# Minibinder changes against a Tenacibaculum ricin B lectin domain-containing protein

The target is a ricin B lectin domain-containing protein from Tenacibaculum.

Target sequence: MGMSSSRRYGSPPIQTITMVTTSTESDWKVRHAGSVGAIKWHALGNTYERNMPEINLSSSAGRKKIIIESSKGLNGLYCLGNGLTTLDLTNNPSLVYLSCTDNFLNILDVSKNNRLLQINCKYNSNLTKIHVNQNQLDILNGVTPQPDDWSWIKDPSATYVLKQ

Starting binder: MSEEERRRAVEEILERFRELAERYAPGNEEIRSLLFGQALEALTNYISVKEADRKLEEVLASQ

In silico complex, binder last:
């Protein structure tokens, strides 16, 4: 018997965000995660069906993977000071607002986030490359006008680089 | 920036957060968390994320 799948009938694919953190906080959480739909989190074998669960990371040293799933995708994510070493946004095209300030990112790829209007990635001292698509780069270089509410903030040491 | 200017900037952000949270966030956790995150982001221009988080939580506790 075949099972109904949203993908087999043209439903949008589930969107995901993957994080890797070195935090050992017992009450780790992001400060905002917003969607027009439900949000589900996966971390350390646990599942949370809330927008901003407190996740106990104190039982594991080292790098921990945290996965966010949403059928409608996140439109906003404020993950400030979360000990992030990786933030993979390539499967959440719905994102409009991002703050990932005060983390340990060394690369950030927003080339799949065509709706992104506002980003703050300051205080990531090792972040050297922010991968963007051509439309984003044209706006950043002044080739095309900035949309209303556009605000892209980075450390001076980071450079916007076209994703090939 | 002087220490006095830094302290004044922090106080202005905390007061704006308090006013917005009282006006727009009663009973709405998504709006409350958005306002919290925006205030936290603004505060990190002046103080650490941990100190900013503590100060914002103190504002909420005083309501």
């Amino acid at each position: 018997m075949g099972m109904s799948s949203s993908r087999r009938y043209g439903s949008p694919p589930i969107q995901t965000i993957t994080m890797v953190t070195t935090s050992t906080e017992s009450d780790w959480k992001v400060r905002h995660a917003g969607s027009v739909g439900a949000i589900k989190w996966h971390a350390l074998g646990n599942t949370y069906e809330r927008n901003m669960p407190e996740i106990n990371l104190s039982s594991s040293a080292g790098r921990k993977k945290i996965i966010i799933e949403s059928s409608k995708g996140l439109n906003g994510l404020y993950c400030l000071g979360n000990g992030l070493t990786t933030l993979d946004l390539t499967n959440n095209p719905s994102l409009v607002y991002l703050s990932c300030t005060d983390n340990f990112l060394n690369i950030l790829d927003v080339s799949k986030n065509n709706r992104l209007l506002q980003i703050n990635c300051k205080y990531n001292s090792n972040l050297t490359k922010i991968h963007v698509n051509q439309n984003q780069l044209d706006i950043l270089n002044g080739v095309t006008p900035q949309p209303d509410d556009w605000s892209w903030i980075k450390d001076p040491s980071a450079t916007y680089v076209l994703k090939q | 920036m002087s220490e006095e200017e830094r302290r004044r900037a922090v106080e202005e952000i905390l007061e704006r957060f308090r006013e917005l949270a009282e006006r727009y966030a009663p009973g709405n956790e998504e709006i409350r968390s958005l306002l919290f995150g925006q205030a936290l982001e603004a505060l990190t221009n002046y103080i650490s994320v941990k100190e900013a988080d503590r100060k914002l939580e103190e504002v909420l506790a005083s309501q």

Nothing here was measured in a lab: both the structures and the effects of the changes are computed predictions.

## Helix 2 and the target's strands

The first candidate is T44L. The binder's Thr44, on helix 2, only grazes target Leu80, Thr101 and Tyr123. Introduced into this binder, T44L is a large predicted setback for binding. No reliable bound arrangement emerges, perhaps because leucine needs more room than this spot offers.

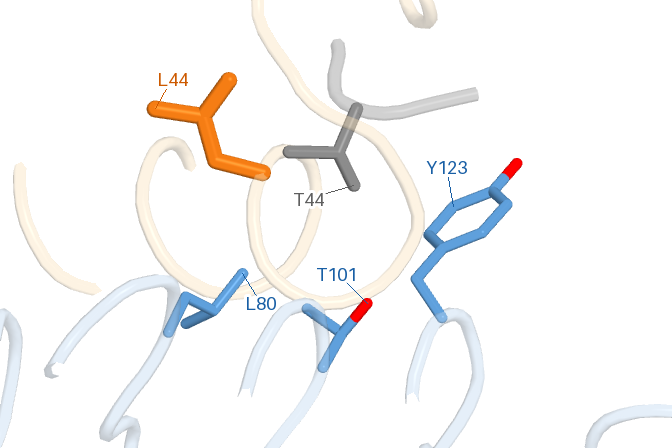
T44L overlaid on the earlier pose, with the old side chain gray, the new one orange, and target Leu80, Thr101 and Tyr123 blue. In every panel, a dashed line is a polar contact in that particular model; the description keeps to bonds found in a majority of the models.

G37R replaces the binder's Gly37, which lightly touches target Arg31 and Tyr78. Once it is in the sequence, affinity is expected to be much lower. The binder cannot be placed with confidence, and a long, positive side chain probably both crowds and repels target Arg31.

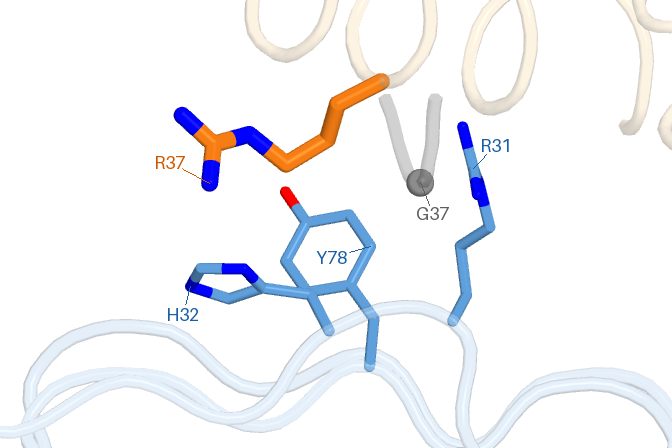
G37R beside target Arg31, His32 and Tyr78.

E30H and N45F come together. Binder Glu30 brushes target His32, Gly34, Ser35 and Asn51, while binder Asn45 hydrogen-bonds to target Lys122. Should both be made, recognition is predicted to deteriorate sharply, with no dependable pose. Phenylalanine cannot keep that hydrogen bond, though either change could be responsible.

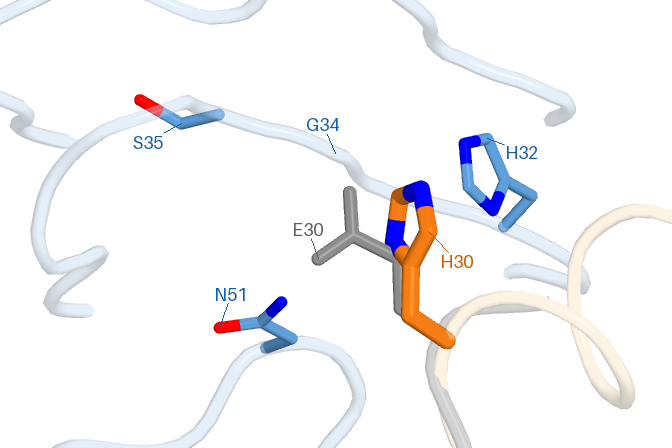
E30H overlaid on the earlier pose, near target His32, Gly34, Ser35 and Asn51.

Still on the starting sequence, G37A and N45D alter the glycine near target Arg31 and Tyr78 and the asparagine bonded to target Lys122. The pair is a predicted improvement for binding, and both are carried forward in the best design so far. Binder Ala37 rests against target Arg31 and Tyr78, while binder Asp45 forms a salt bridge with target Lys122 and a hydrogen bond to Tyr123. The methyl plausibly fills a small gap and the carboxylate complements the lysine, but their contributions cannot be separated.

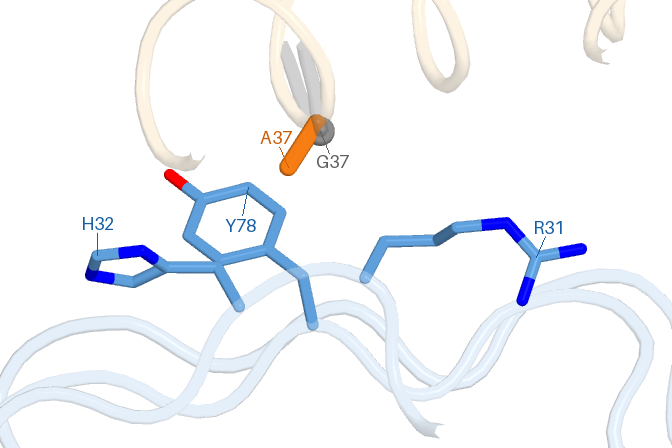
G37A with target Arg31, His32 and Tyr78.

Q38N shortens the binder's Gln38, which lies against target Tyr78, and D45L replaces the aspartate that engages target Lys122 and Tyr123. With both in the sequence, modelled affinity is far below that of the best design so far. No convincing complex forms. Leucine cannot make the polar contacts, and asparagine may fall short of target Tyr78.

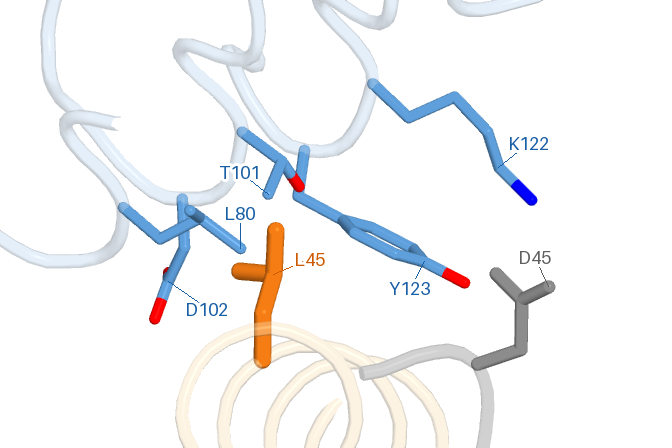
D45L overlaid on the earlier pose, near target Asp102, Lys122 and Tyr123.

A37M changes the binder alanine nestled against target Arg31 and Tyr78. Should it be made, recognition is expected to deteriorate badly, leaving the binder's placement uncertain. Since neutral methionine fares poorly just as arginine does, size is the likely limit here.

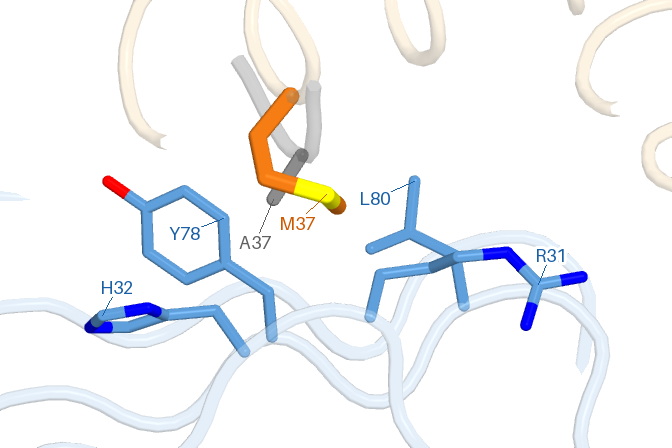
A37M among target Arg31, His32, Tyr78 and Leu80.

## Around target Ser99, Asn120 and His32

E41L comes with D45Q. Binder Glu41 hydrogen-bonds to target Ser99 and Asn120 and leans on Leu80 and Asn120, while binder Asp45 holds target Lys122 and Tyr123. Together these changes are a major computed setback, without a trustworthy pose. Leucine has no side-chain group for hydrogen bonding and glutamine has no charge, so two polar anchors probably suffer at once.

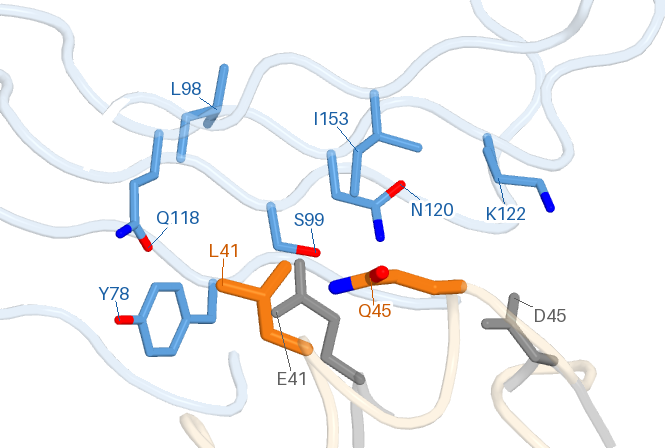
E41L and D45Q with target Tyr78, Ser99, Asn120 and Lys122.

The next candidate pairs L34Y with D45W. Binder Leu34 sits against target His32 and Tyr78, and binder Asp45 bonds to target Lys122 and Tyr123. Once both are in, predicted affinity is lower. Binder Tyr34 keeps only the contact with target His32, and binder Trp45 just skims target Lys122 and Ile153. The binder's Gln38 trades its packing against target Tyr78 for a hydrogen bond to it. The lost salt bridge and reduced packing could both contribute.

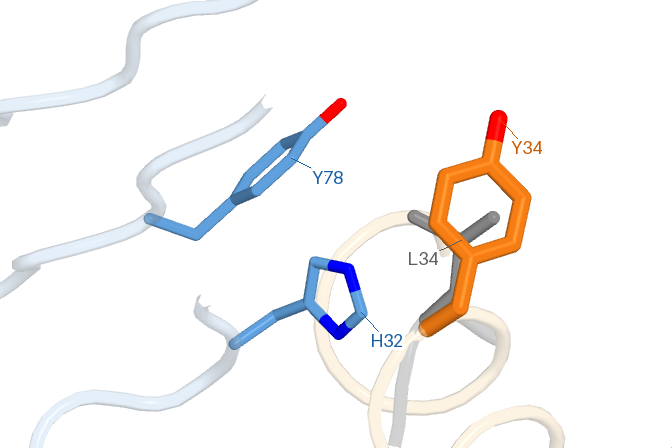
L34Y beside target His32 and Tyr78.

L34D and E41M replace the leucine on target His32 and Tyr78 and the glutamate bonded to target Ser99 and Asn120. Should they be made, modelled recognition deteriorates severely, and no clear binding mode remains. Charge arrives at a packing site and leaves a polar one, and either mismatch might be enough.

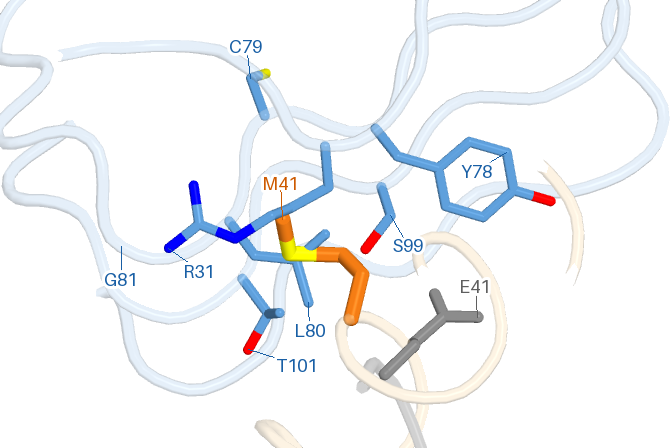
E41M overlaid on the earlier pose, near target Tyr78, Leu80, Ser99 and Thr101.

E41K reverses the charge of that same glutamate, while D53N changes binder Asp53, on helix 3, which makes a salt bridge with target Arg31. In this binder, the combination is a large predicted setback, and the complex becomes uncertain. Lysine cannot accept hydrogen bonds as glutamate does, and asparagine cannot form a salt bridge, so both are suspects.

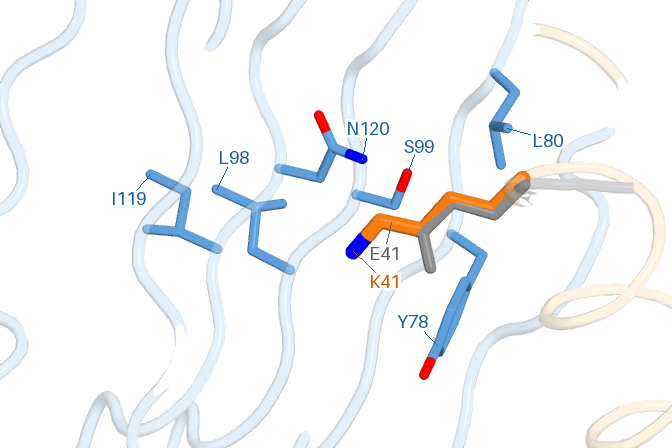
E41K overlaid on the earlier pose, near target Leu80, Ser99 and Asn120.

E41H changes only the glutamate facing target Leu80, Ser99 and Asn120. With histidine there, affinity is expected to be far lower, and no reliable pose is found. This isolates binder position 41: even a polar ring apparently cannot reproduce the carboxylate's reach, charge or bonding geometry.

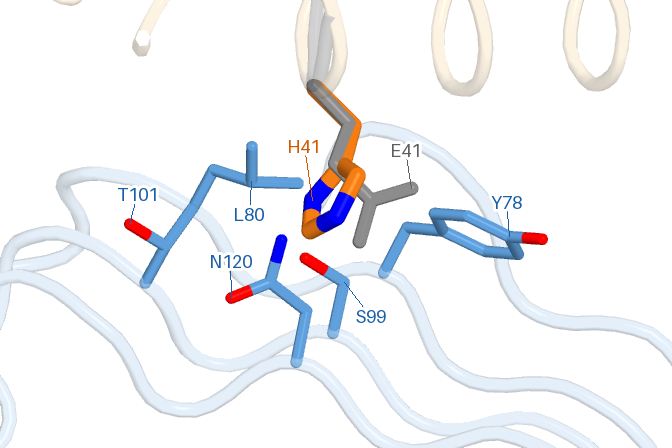
E41H overlaid on the earlier pose, with target Tyr78, Leu80, Ser99 and Asn120.

L40F enlarges binder Leu40, which presses against target Arg31 and Leu80, and E41R replaces the neighbouring glutamate. Should both be made, recognition is predicted to deteriorate greatly, with no settled placement. Arginine fits the pattern of the other Glu41 replacements, so the phenylalanine's own effect is unknown.

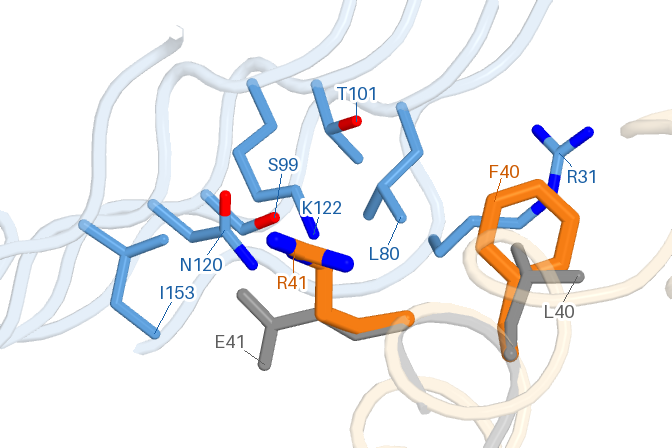
E41R and L40F overlaid on the earlier pose, near target Arg31, Leu80, Ser99 and Asn120.

## The target's loops and the binder's framework

T44S trims binder Thr44, which now rests on target Tyr123. It comes with K55L, at a helix 3 position with no steady target contact. Introduced together, they are a predicted improvement and join G37A and N45D in the best design so far. Binder Ser44 lightly touches target Thr101, Asp102 and Tyr123, binder Leu55 makes no lasting contact, and binder Leu34 regains a backbone hydrogen bond to target His32 seen in the starting design. A smaller residue may let helix 2 settle, consistent with T44L, but leucine could also help by stabilizing helix 3.

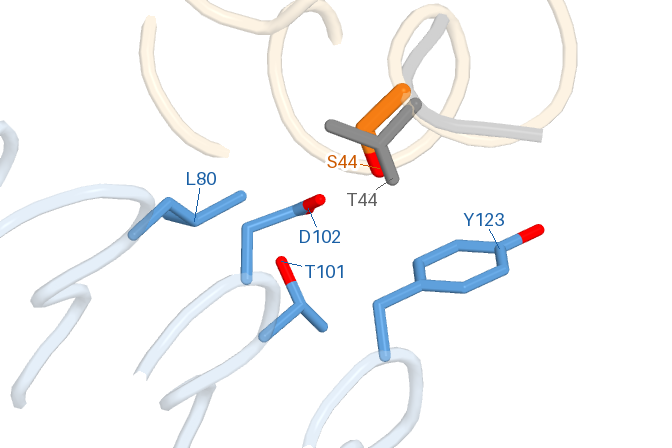
T44S with target Leu80, Thr101, Asp102 and Tyr123.

E30F is combined with A52G. Binder Glu30 grazes target His32, Gly34 and Ser35, and binder Ala52, on helix 3, has no regular target partner. Once both are in the sequence, computed affinity is much lower. Binder Phe30 lies against target His32 and Gly34, and target Leu80 gains contact with binder Val49 while losing binder Leu40. Glycine may loosen helix 3, or the new ring may shift the binder; the contacts do not settle which.

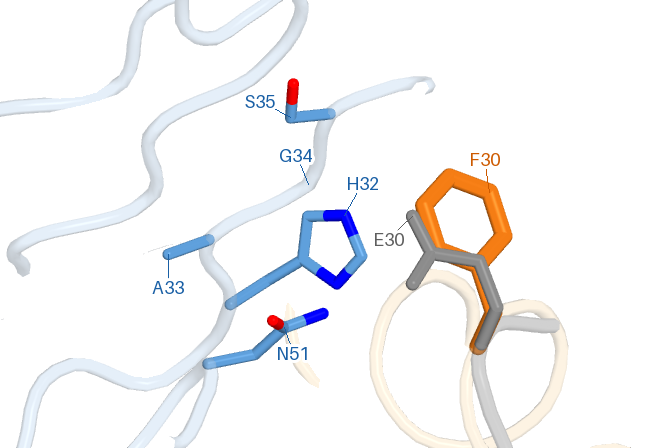
E30F near target His32, Gly34, Ser35 and Asn51.

A21V lies on helix 1, where binder Ala21 has no consistent contact with the target. Should it be made, recognition is predicted to improve, so it is carried forward. The valine does not engage the target either, but binder Val49 gains packing against target Gly81, and binder Glu57 gains a salt bridge with target Arg31. The effect looks indirect, possibly through a change in how the helices fit together.

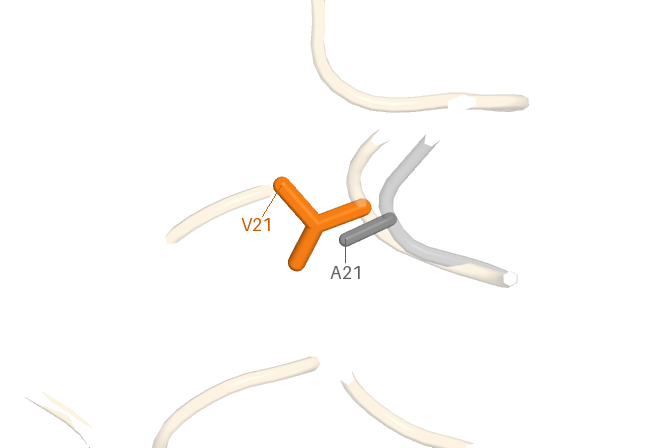
A21V, with no target residue close enough to be drawn.

## Contacts along helices 2 and 3

L34F comes with K50M. Binder Leu34 contacts target His32 and Tyr78, with a backbone hydrogen bond to the histidine, and binder Lys50 forms a salt bridge with target Glu25. These changes are a large predicted setback for binding. Binder Phe34 keeps the leucine's contacts, but Met50 has no steady partner, and both contacts gained with A21V disappear. That points toward the lost lysine, although the bulkier ring may contribute.

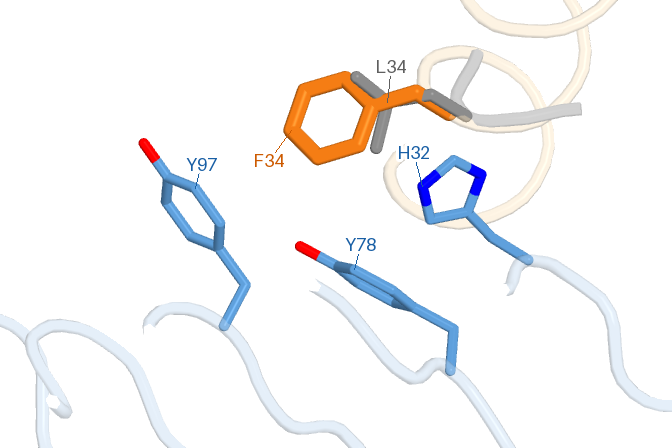
L34F beside target His32, Tyr78 and Tyr97.

L34N changes the same leucine, and V49D replaces binder Val49, which sits against target Leu80, Gly81 and Asp102. With both present, expected affinity is far lower, and the binder has no credible pose. Both sites lose a nonpolar side chain, and the new aspartate probably repels target Asp102.

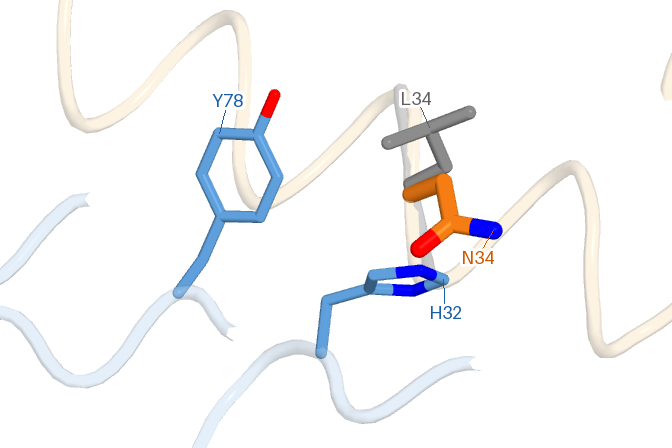
L34N overlaid on the earlier pose, beside target His32 and Tyr78.

D45N and K50I replace the aspartate bonded to target Lys122 and Tyr123 and the lysine paired with target Glu25. Should they be made, modelled recognition deteriorates steeply. Binder Asn45 keeps only a hydrogen bond to target Lys122, and binder Ile50 makes no stable contact. Binder Leu34 also loses its backbone bond to target His32, and binder Val49 leaves target Gly81. Removing both salt bridges is the likely cause, in unknown proportions.

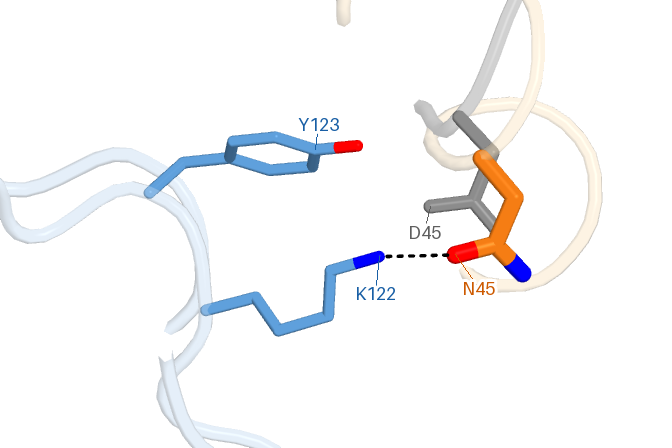
D45N with target Lys122 and Tyr123.

F36Y adds a hydroxyl to binder Phe36, which lies against target Arg31. Introduced into this binder, it is a predicted setback. The tyrosine has no steady target contact, binder Val49 loses target Gly81, and binder Glu57 loses its bridge to target Arg31. The hydroxyl may be hard to accommodate, displacing the ring and disturbing helix 3.

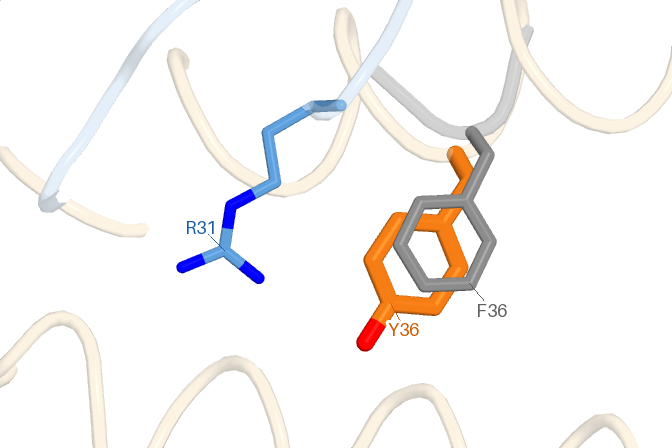
F36Y beside target Arg31.

## The interface as a whole

The best design overall carries A21V, G37A, T44S, N45D and K55L. It is predicted to bind far better than the starting binder, with a confidently modelled interface.

Final binder: MSEEERRRAVEEILERFRELVERYAPGNEEIRSLLFAQALEALSDYISVKEADRLLEEVLASQ

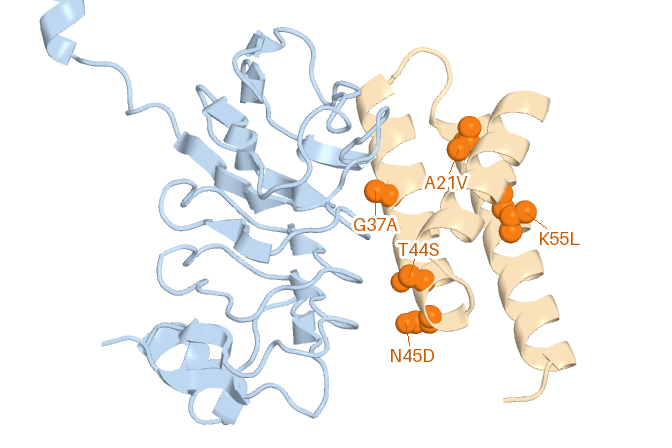
The final complex, with the target pale blue, the binder pale orange, and side chains that differ from the start as orange spheres.

The predictions favor two acidic anchors on binder helix 2: Glu41 for target Ser99 and Asn120, and Asp45 for target Lys122 and Tyr123. Every candidate replacing either fares worse, though only position 41 is changed alone. They also favor small binder residues nearby, with alanine at 37 against target Arg31 and Tyr78, and serine at 44, whose benefit cannot be separated from that of Leu55.

For packing, the favored binder keeps Leu34 on target His32 and Tyr78, Gln38 on target Tyr78, Phe36 and Leu40 on target Arg31, and Val49 on target Leu80, Gly81 and Asp102. Helix 3 supplies complementary charges, with binder Lys50 meeting target Glu25, and binder Asp53 and Glu57 meeting target Arg31. Valine at binder position 21 appears to help from outside the interface.

The predictions argue against bulky side chains at binder positions 37 and 44, a hydroxyl on the ring at 36, and replacing the glutamate at 41. On the weaker evidence of paired changes, they also discourage replacing Leu34, putting an acid at 49, or removing the charges at 45 and 50.